Target, indolepyruvate oxidoreductase from Candidatus Nealsonbacteria (possibly a single domain): MSAGEFVLYWRKNKINNMAKSFNIITSGTGGQGLITLLQIIAEAALLEGFDVKTSELHGLSQRGGSVETHIRFGNKVYSPLVSLGSADLILSLEISEALKMLFYASPKTVFVINKNLISYPGGFEEKKLIQKIKNFGKGSKYIIPASEICQKELGKEVVSGIYLLSYAVHKNLIPLKPKSILKAVSKVVPEKYLDLNKKAFELAKK

Starting nanobody: QVQLVETGGGLVQPGGSLRLSCTASGFTIKDYIMTWYRQAPGKQRELVAVISPSGTRTNYTDSVRGRFTISRDNTKNMVYLQMNSLKPEDTAVYYCNVLTGDSWGQGTQVTVSS

The predicted pose of the binder on its target:
Amino acid sequence: MSAGEFVLYWRKNKINNMAKSFNIITSGTGGQGLITLLQIIAEAALLEGFDVKTSELHGLSQRGGSVETHIRFGNKVYSPLVSLGSADLILSLEISEALKMLFYASPKTVFVINKNLISYPGGFEEKKLIQKIKNFGKGSKYIIPASEICQKELGKEVVSGIYLLSYAVHKNLIPLKPKSILKAVSKVVPEKYLDLNKKAFELAKK
Amino acid sequence: QVQLVETGGGLVQPGGSLRLSCTASGFTIKDYIMTWYRQAPGKQRELVAVISPSGTRTNYTDSVRGRFTISRDNTKNMVYLQMNSLKPEDTAVYYCNVLTGDSWGQGTQVTVSS
Repeated sequence: MSAGEFVLYWRKNKINNMAKSFNIITSGTGGQGLITLLQIIAEAALLEGFDVKTSELHGLSQRGGSVETHIRFGNKVYSPLVSLGSADLILSLEISEALKMLFYASPKTVFVINKNLISYPGGFEEKKLIQKIKNFGKGSKYIIPASEICQKELGKEVVSGIYLLSYAVHKNLIPLKPKSILKAVSKVVPEKYLDLNKKAFELAKK
Repeated sequence: QVQLVETGGGLVQPGGSLRLSCTASGFTIKDYIMTWYRQAPGKQRELVAVISPSGTRTNYTDSVRGRFTISRDNTKNMVYLQMNSLKPEDTAVYYCNVLTGDSWGQGTQVTVSS
């Protein structure tokens, strides 16, 4: 079963899986808009009538600025934290931060990763980090140059999170409707930046 | 400078146990996510287990879950892999590393003969 087929199956059978939630981990560094991304996903899930719980964790590694968020939604969610090995989707804005989320990954976990590596002293080769992610499990790995695309097409790489979320939703990797995500963007994003974020959302459709 | 030395490998019968040790020098592991990898002949190196800096979070590849246990002792600068219920398919050279690391030690050979 492909990742897209699983998401469609999950939506069809959510009553039969009442105790099971859809579990998302997002990751990256400070300033990449991970909290805004969490808010948009949570709001979209609420708009679709799901119970939702979220959590934020900061500073999990020696490299300061690491951010990890947990988003769980379903018919009833009892805990804000994704259990170890139970993530359905890992959505990351930075390659090394994606690799750090392997604690939450199962063999079936889907990865949607912005092809972005923020260098620091003693930094690691991008190609080798990507290979480590690709070698984990059998779940699909989508490594997308969202920052590069957003910079080139819109002049603003800061909307790469919205681009990546739109990519995932339109690929049926998250059981949320594109319309709900777009409504959530309108509710969460300040009016000044709304047009830019909507453009990023539409750009990811191809 | 940075070194990782793996020990504790050997020849063992199916169903047996081994405890691997990894001694780190040239840096302190306390702030790093540590891993065990393995490489069977002719295959790519694969992640086996991962442990958080504090030791409170772990994960494993499916083929070893429930049989292997990763642990660490930050005061001794060491990482361990307890391997129980060993199978012939566990035969490999085992390596420890920092999760993002690309410098490898010699590894320690584990051979499980059927």

The site is largely helical, running across target L99, K100 and F103 and on to K128, L129 and K132, with strand and loop residues alongside. The nanobody's CDR2 lies against target F103, while CDR3 reaches toward target F124 and K132. Numbering is sequential along each chain and follows no antibody scheme.

All structures here are computed, and each verdict on binding is a prediction from a modeled interface, never a measurement. Each design is built on and compared with the best so far, the reference.

## Design 1

I'd call Y32M, I33V and L99W together a heavy predicted loss. In the starting reference, binder Y32 hydrogen-bonds to target Q62, I33 rests against target K100 and F103, and binder L99 meets the target's own L99. The variant finds no reliable pose. Tryptophan may be too bulky, but any of the mutations could be responsible.

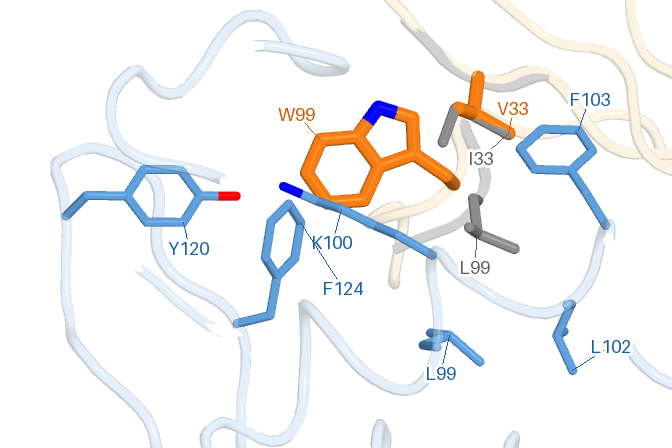
L99W and I33V, overlaid on the earlier pose near target L99, K100 and F103, with old side chains gray, new ones orange and target residues blue. Each close-up shows one of several predicted models, with close polar atoms joined by dashes; some don't hold up in repeat predictions, and the text doesn't count them.

## Design 2

Under Y32T and T100L, predicted binding is much better. Binder T100 lay against target F124 and L129; leucine keeps F124 and trades L129 for S96 and L99, plausibly giving this greasy patch a better partner. T32 gives up target Q62, and binder Y37 loses its hydrogen bond to target K132, so neither contact looks essential. The credit can't be divided here, and both mutations enter the reference.

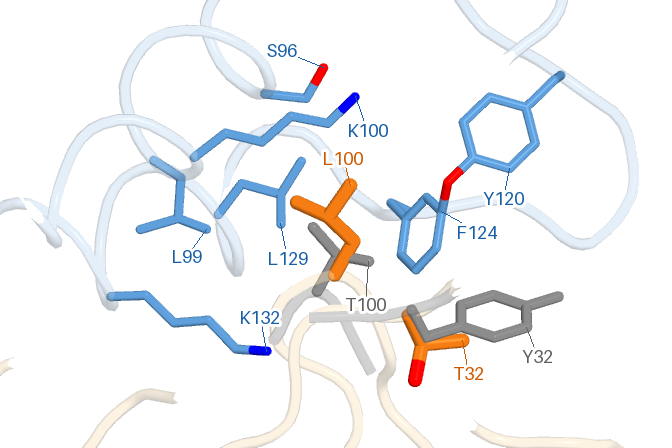
T100L and Y32T, with target S96, L99, F124 and L129.

## Design 3

The S52G and L99T pair seems to hurt predicted binding. Glycine all but loses the contact binder S52 had with target F103. Threonine keeps the backbone hydrogen bond to target K132 but no longer packs against target L99. Binder N97 and V98 gain hydrogen bonds to that lysine, apparently too little compensation for the lost packing. The reference stays.

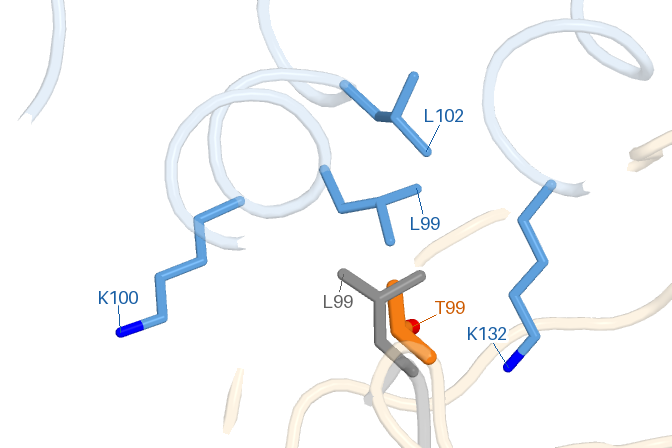
L99T, with target L99, K100, L102 and K132.

## Design 4

With V50R and L99G, the nanobody is predicted to bind far more weakly than the reference. Binder V50 sat against target F103, and binder L99 against target L99. One hydrophobic side chain becomes long and charged while the other disappears. Either could explain why the model no longer settles on a pose.

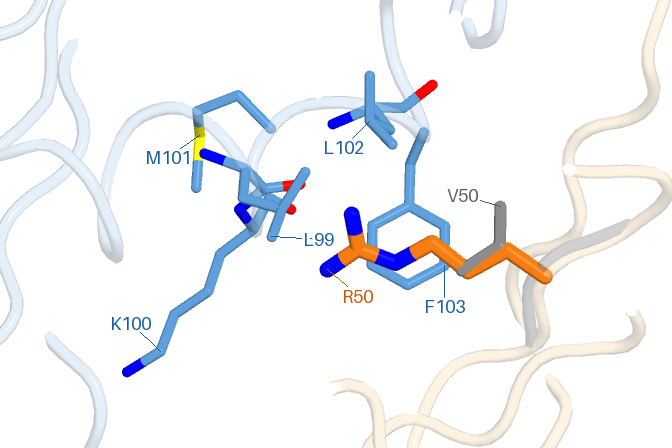
V50R, overlaid on the earlier pose beside target L102 and F103.

## Design 5

If S52N, R57H and L100T go in, the target is expected to find the nanobody a much looser partner. Binder R57 forms a salt bridge with target E68, hydrogen-bonds to Y104 and lies along L84 and F103. Histidine, shorter and mostly neutral, is unlikely to do all that. But the packing of binder S52 and L100 is altered too, and with no dependable pose I can't apportion blame.

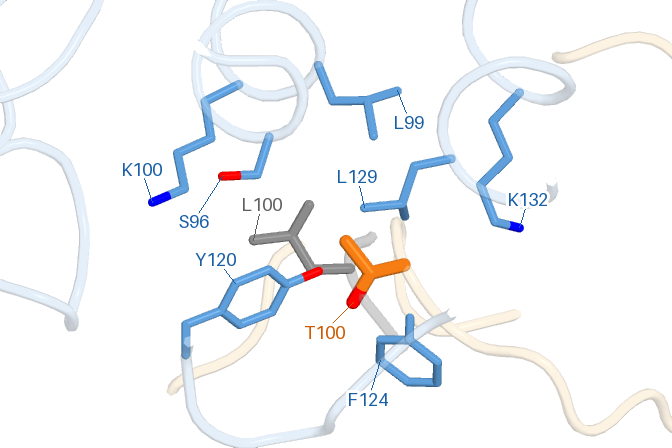
L100T, with target S96, L99, F124 and L129.

## Design 6

I'd call L100R a clear predicted loser, by a wide margin. Binder L100 nestles among target S96, L99 and F124, whereas the arginine variant can't be placed with confidence. A positive charge probably suits this mostly nonpolar patch poorly, particularly with target lysines nearby.

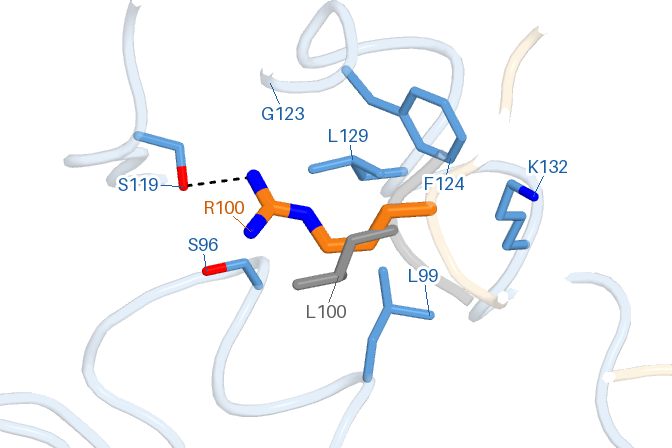
L100R, with target S96, L99, F124 and K132.

## Design 7

Under N59Y, modeled binding is far worse. Binder N59 hydrogen-bonds to the backbone of target L102 and A105 while lying against F103. A compact amide suits exposed main chain; a tyrosine ring probably can't fit there or reproduce those bonds. No convincing pose emerges.

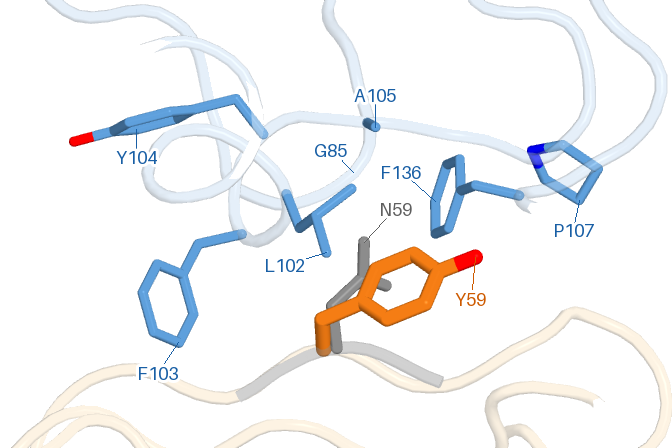
N59Y, with target L102, F103 and A105.

## Design 8

The R57Y mutation seems to hurt badly in the prediction, leaving the pose uncertain. Tyrosine could in principle pack on target F103 and offer Y104 a hydrogen bond, but it cannot form a salt bridge with E68. I infer that arginine's charge and flexible reach both matter.

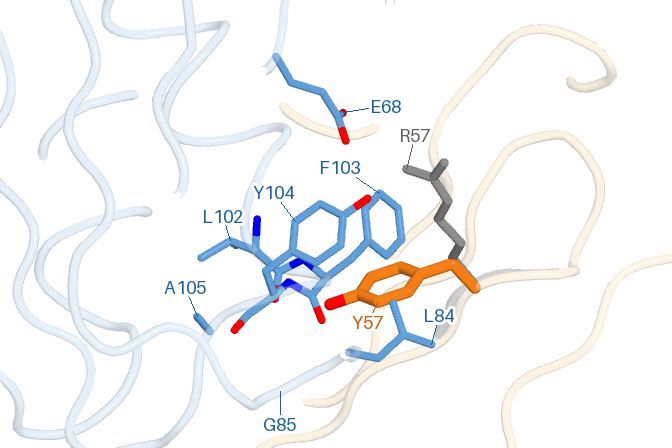
R57Y, overlaid on the earlier pose near target E68, L84, F103 and Y104.

## Design 9

With L99A alone, the nanobody is expected to bind much more weakly, and it has no well-defined pose. Alanine could still make the backbone hydrogen bond to target K132, so the likely cause is the missing leucine side chain against target L99. That may also have contributed in designs 3 and 4.

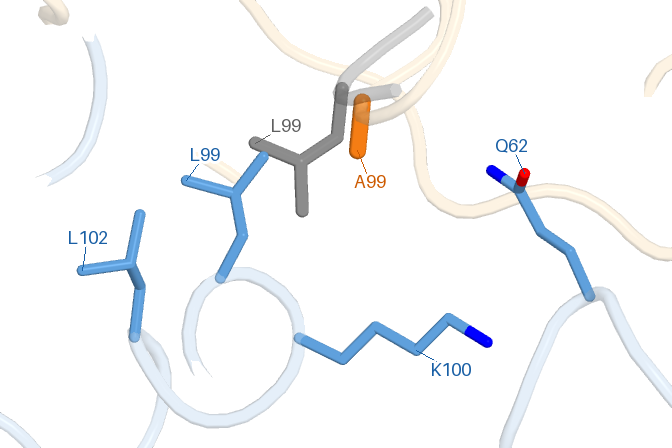
L99A, with target L99, K100 and L102.

## Design 10

If T58I is introduced, the target is predicted to gain a tighter partner. Binder residue 58 only grazes target L84 and F103, before and after. The differences lie elsewhere: binder N97 and the V98 backbone hydrogen-bond to target K132, L100 reaches target K100, and R57 leaves target L84. The effect may be indirect, though the contacts don't explain it well, since the same K132 bonds appeared in design 3. T58I joins the reference.

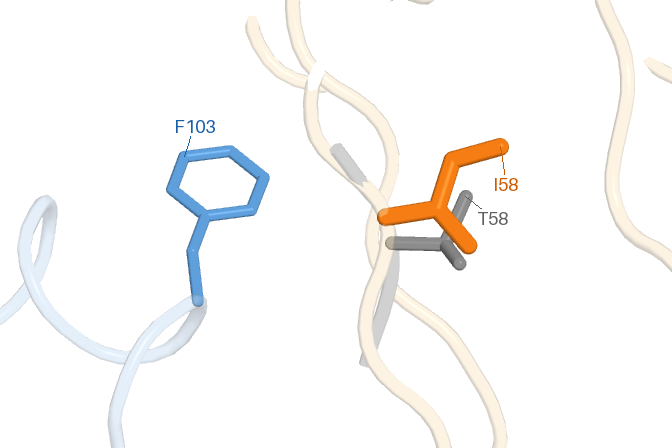
T58I, with target F103.

## Design 11

I'd call V98M, L99I and L100M a large predicted setback, although all preserve hydrophobic character. Binder positions 97 to 99 lose their hydrogen bonds to target K132. I99 still touches target L99, while M100 keeps target S96 but shifts from L99 and K100 to F124 and L129. CDR3 seems to need the right shapes as well as greasiness, though no one mutation can be singled out.

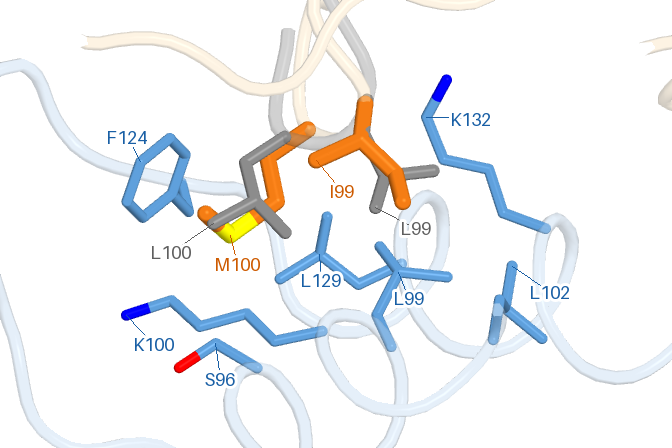
L100M and L99I, with target S96, L99, F124, L129 and K132.

## Design 12

Under S52W, R57A and G101Y, computed binding is far poorer, with no trustworthy pose. Alanine removes the side chain that engaged target E68, F103 and Y104. Large rings also arrive where binder S52 met target F103 and where the G101 backbone bonded to target K132. Both lost contacts and crowding are plausible causes.

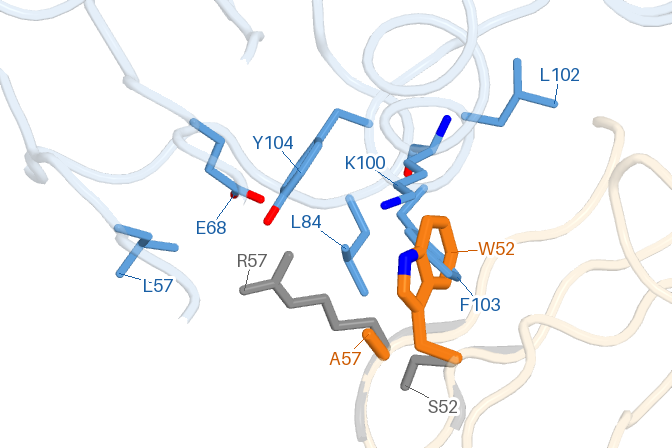
R57A and S52W, overlaid on the earlier pose near target E68, F103 and Y104.

## Design 13

The L100T reversion seems to weaken predicted binding. Leucine covered target S96, L99 and K100, whereas threonine touches only L129. Binder N97 and V98 also release target K132, and new packing by binder R57 and L99 evidently doesn't compensate. This isolates leucine's advantage at position 100 and suggests it contributed in design 2.

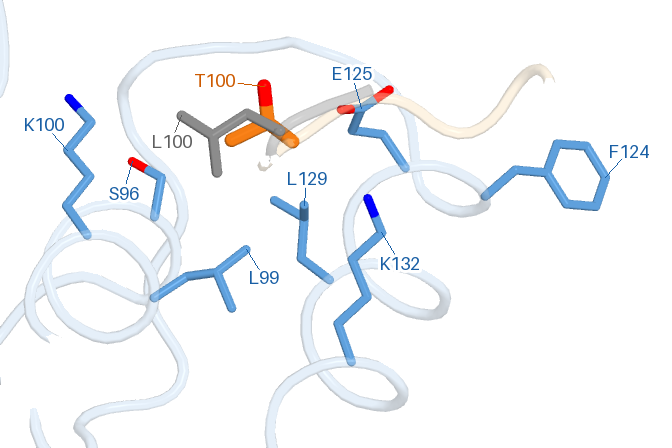
L100T, with target S96, L99, K100 and L129.

## Design 14

With V50I, I51M and G101S, the nanobody is predicted to bind more strongly than the reference. Binder I50 keeps target F103 and extends to L102, a sensible use of its extra carbon. M51 stays peripheral, and S101 retains the backbone bond to target K132. Binder W104 now packs against that lysine, and binder L99 takes over target K100 from L100. I suspect I50 helps, but it isn't tested alone. All three mutations are carried forward.

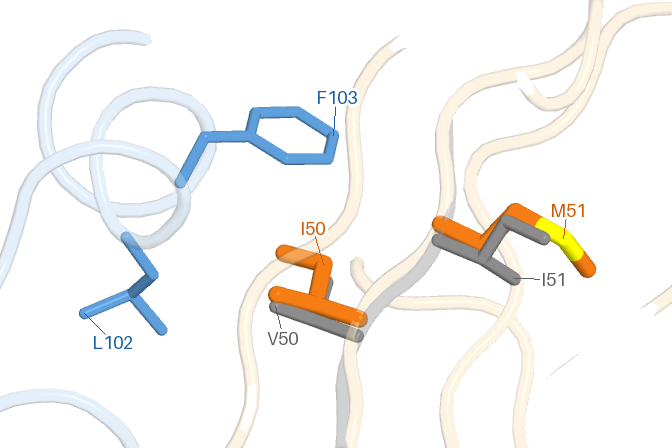
V50I and I51M, with target L102 and F103.

## Design 15

If I33Q, I50A and S52I are combined, the target is expected to find a far looser partner. All three binder positions touched target F103. One becomes polar, one shrinks and one grows, probably spoiling the fit around the ring, and the model yields no credible pose.

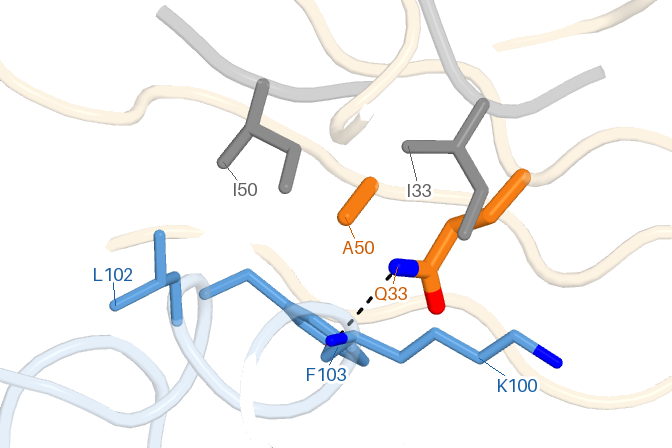
I33Q and I50A, with target K100, L102 and F103.

## What the predictions favor

The best overall is design 14, carrying Y32T, V50I, I51M, T58I, T100L and G101S. It has a confidently modeled interface and is predicted to bind far better than the starting nanobody.

Final sequence: QVQLVETGGGLVQPGGSLRLSCTASGFTIKDTIMTWYRQAPGKQRELVAIMSPSGTRINYTDSVRGRFTISRDNTKNMVYLQMNSLKPEDTAVYYCNVLLSDSWGQGTQVTVSS

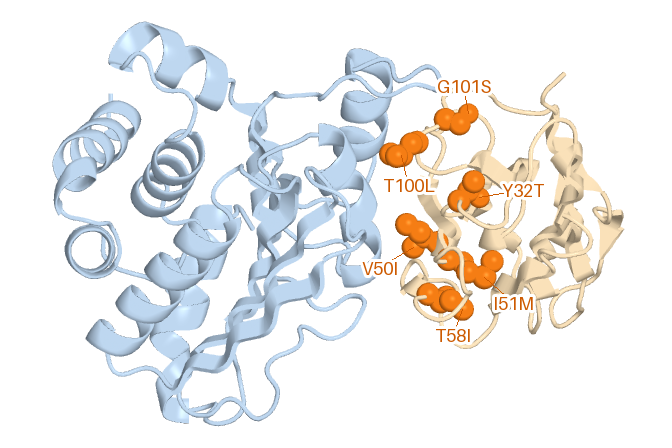
The final complex, with the target pale blue, the binder pale orange and side chains that differ from the start as orange spheres.

Around target F103, the predictions favor medium-sized aliphatic side chains at binder 33 and 50 and a small serine at 52, though these positions were only varied in combinations. The evidence is more direct for binder R57, which pairs with target E68, and N59, which bonds to the target backbone. Tyrosine fares badly at either.

In CDR3, they favor leucine at both 99 and 100, covering target S96, L99, K100 and F124. Binder N97 and the backbone at 99 and 101 hold target K132, and binder D102 pairs with target K128 despite the nearby like charge of E125. Isoleucine is preferred over threonine at binder 58, for unclear reasons. The mutations to avoid are those that shrink either CDR3 leucine, put a positive charge at 100, or replace the polar anchors of CDR2.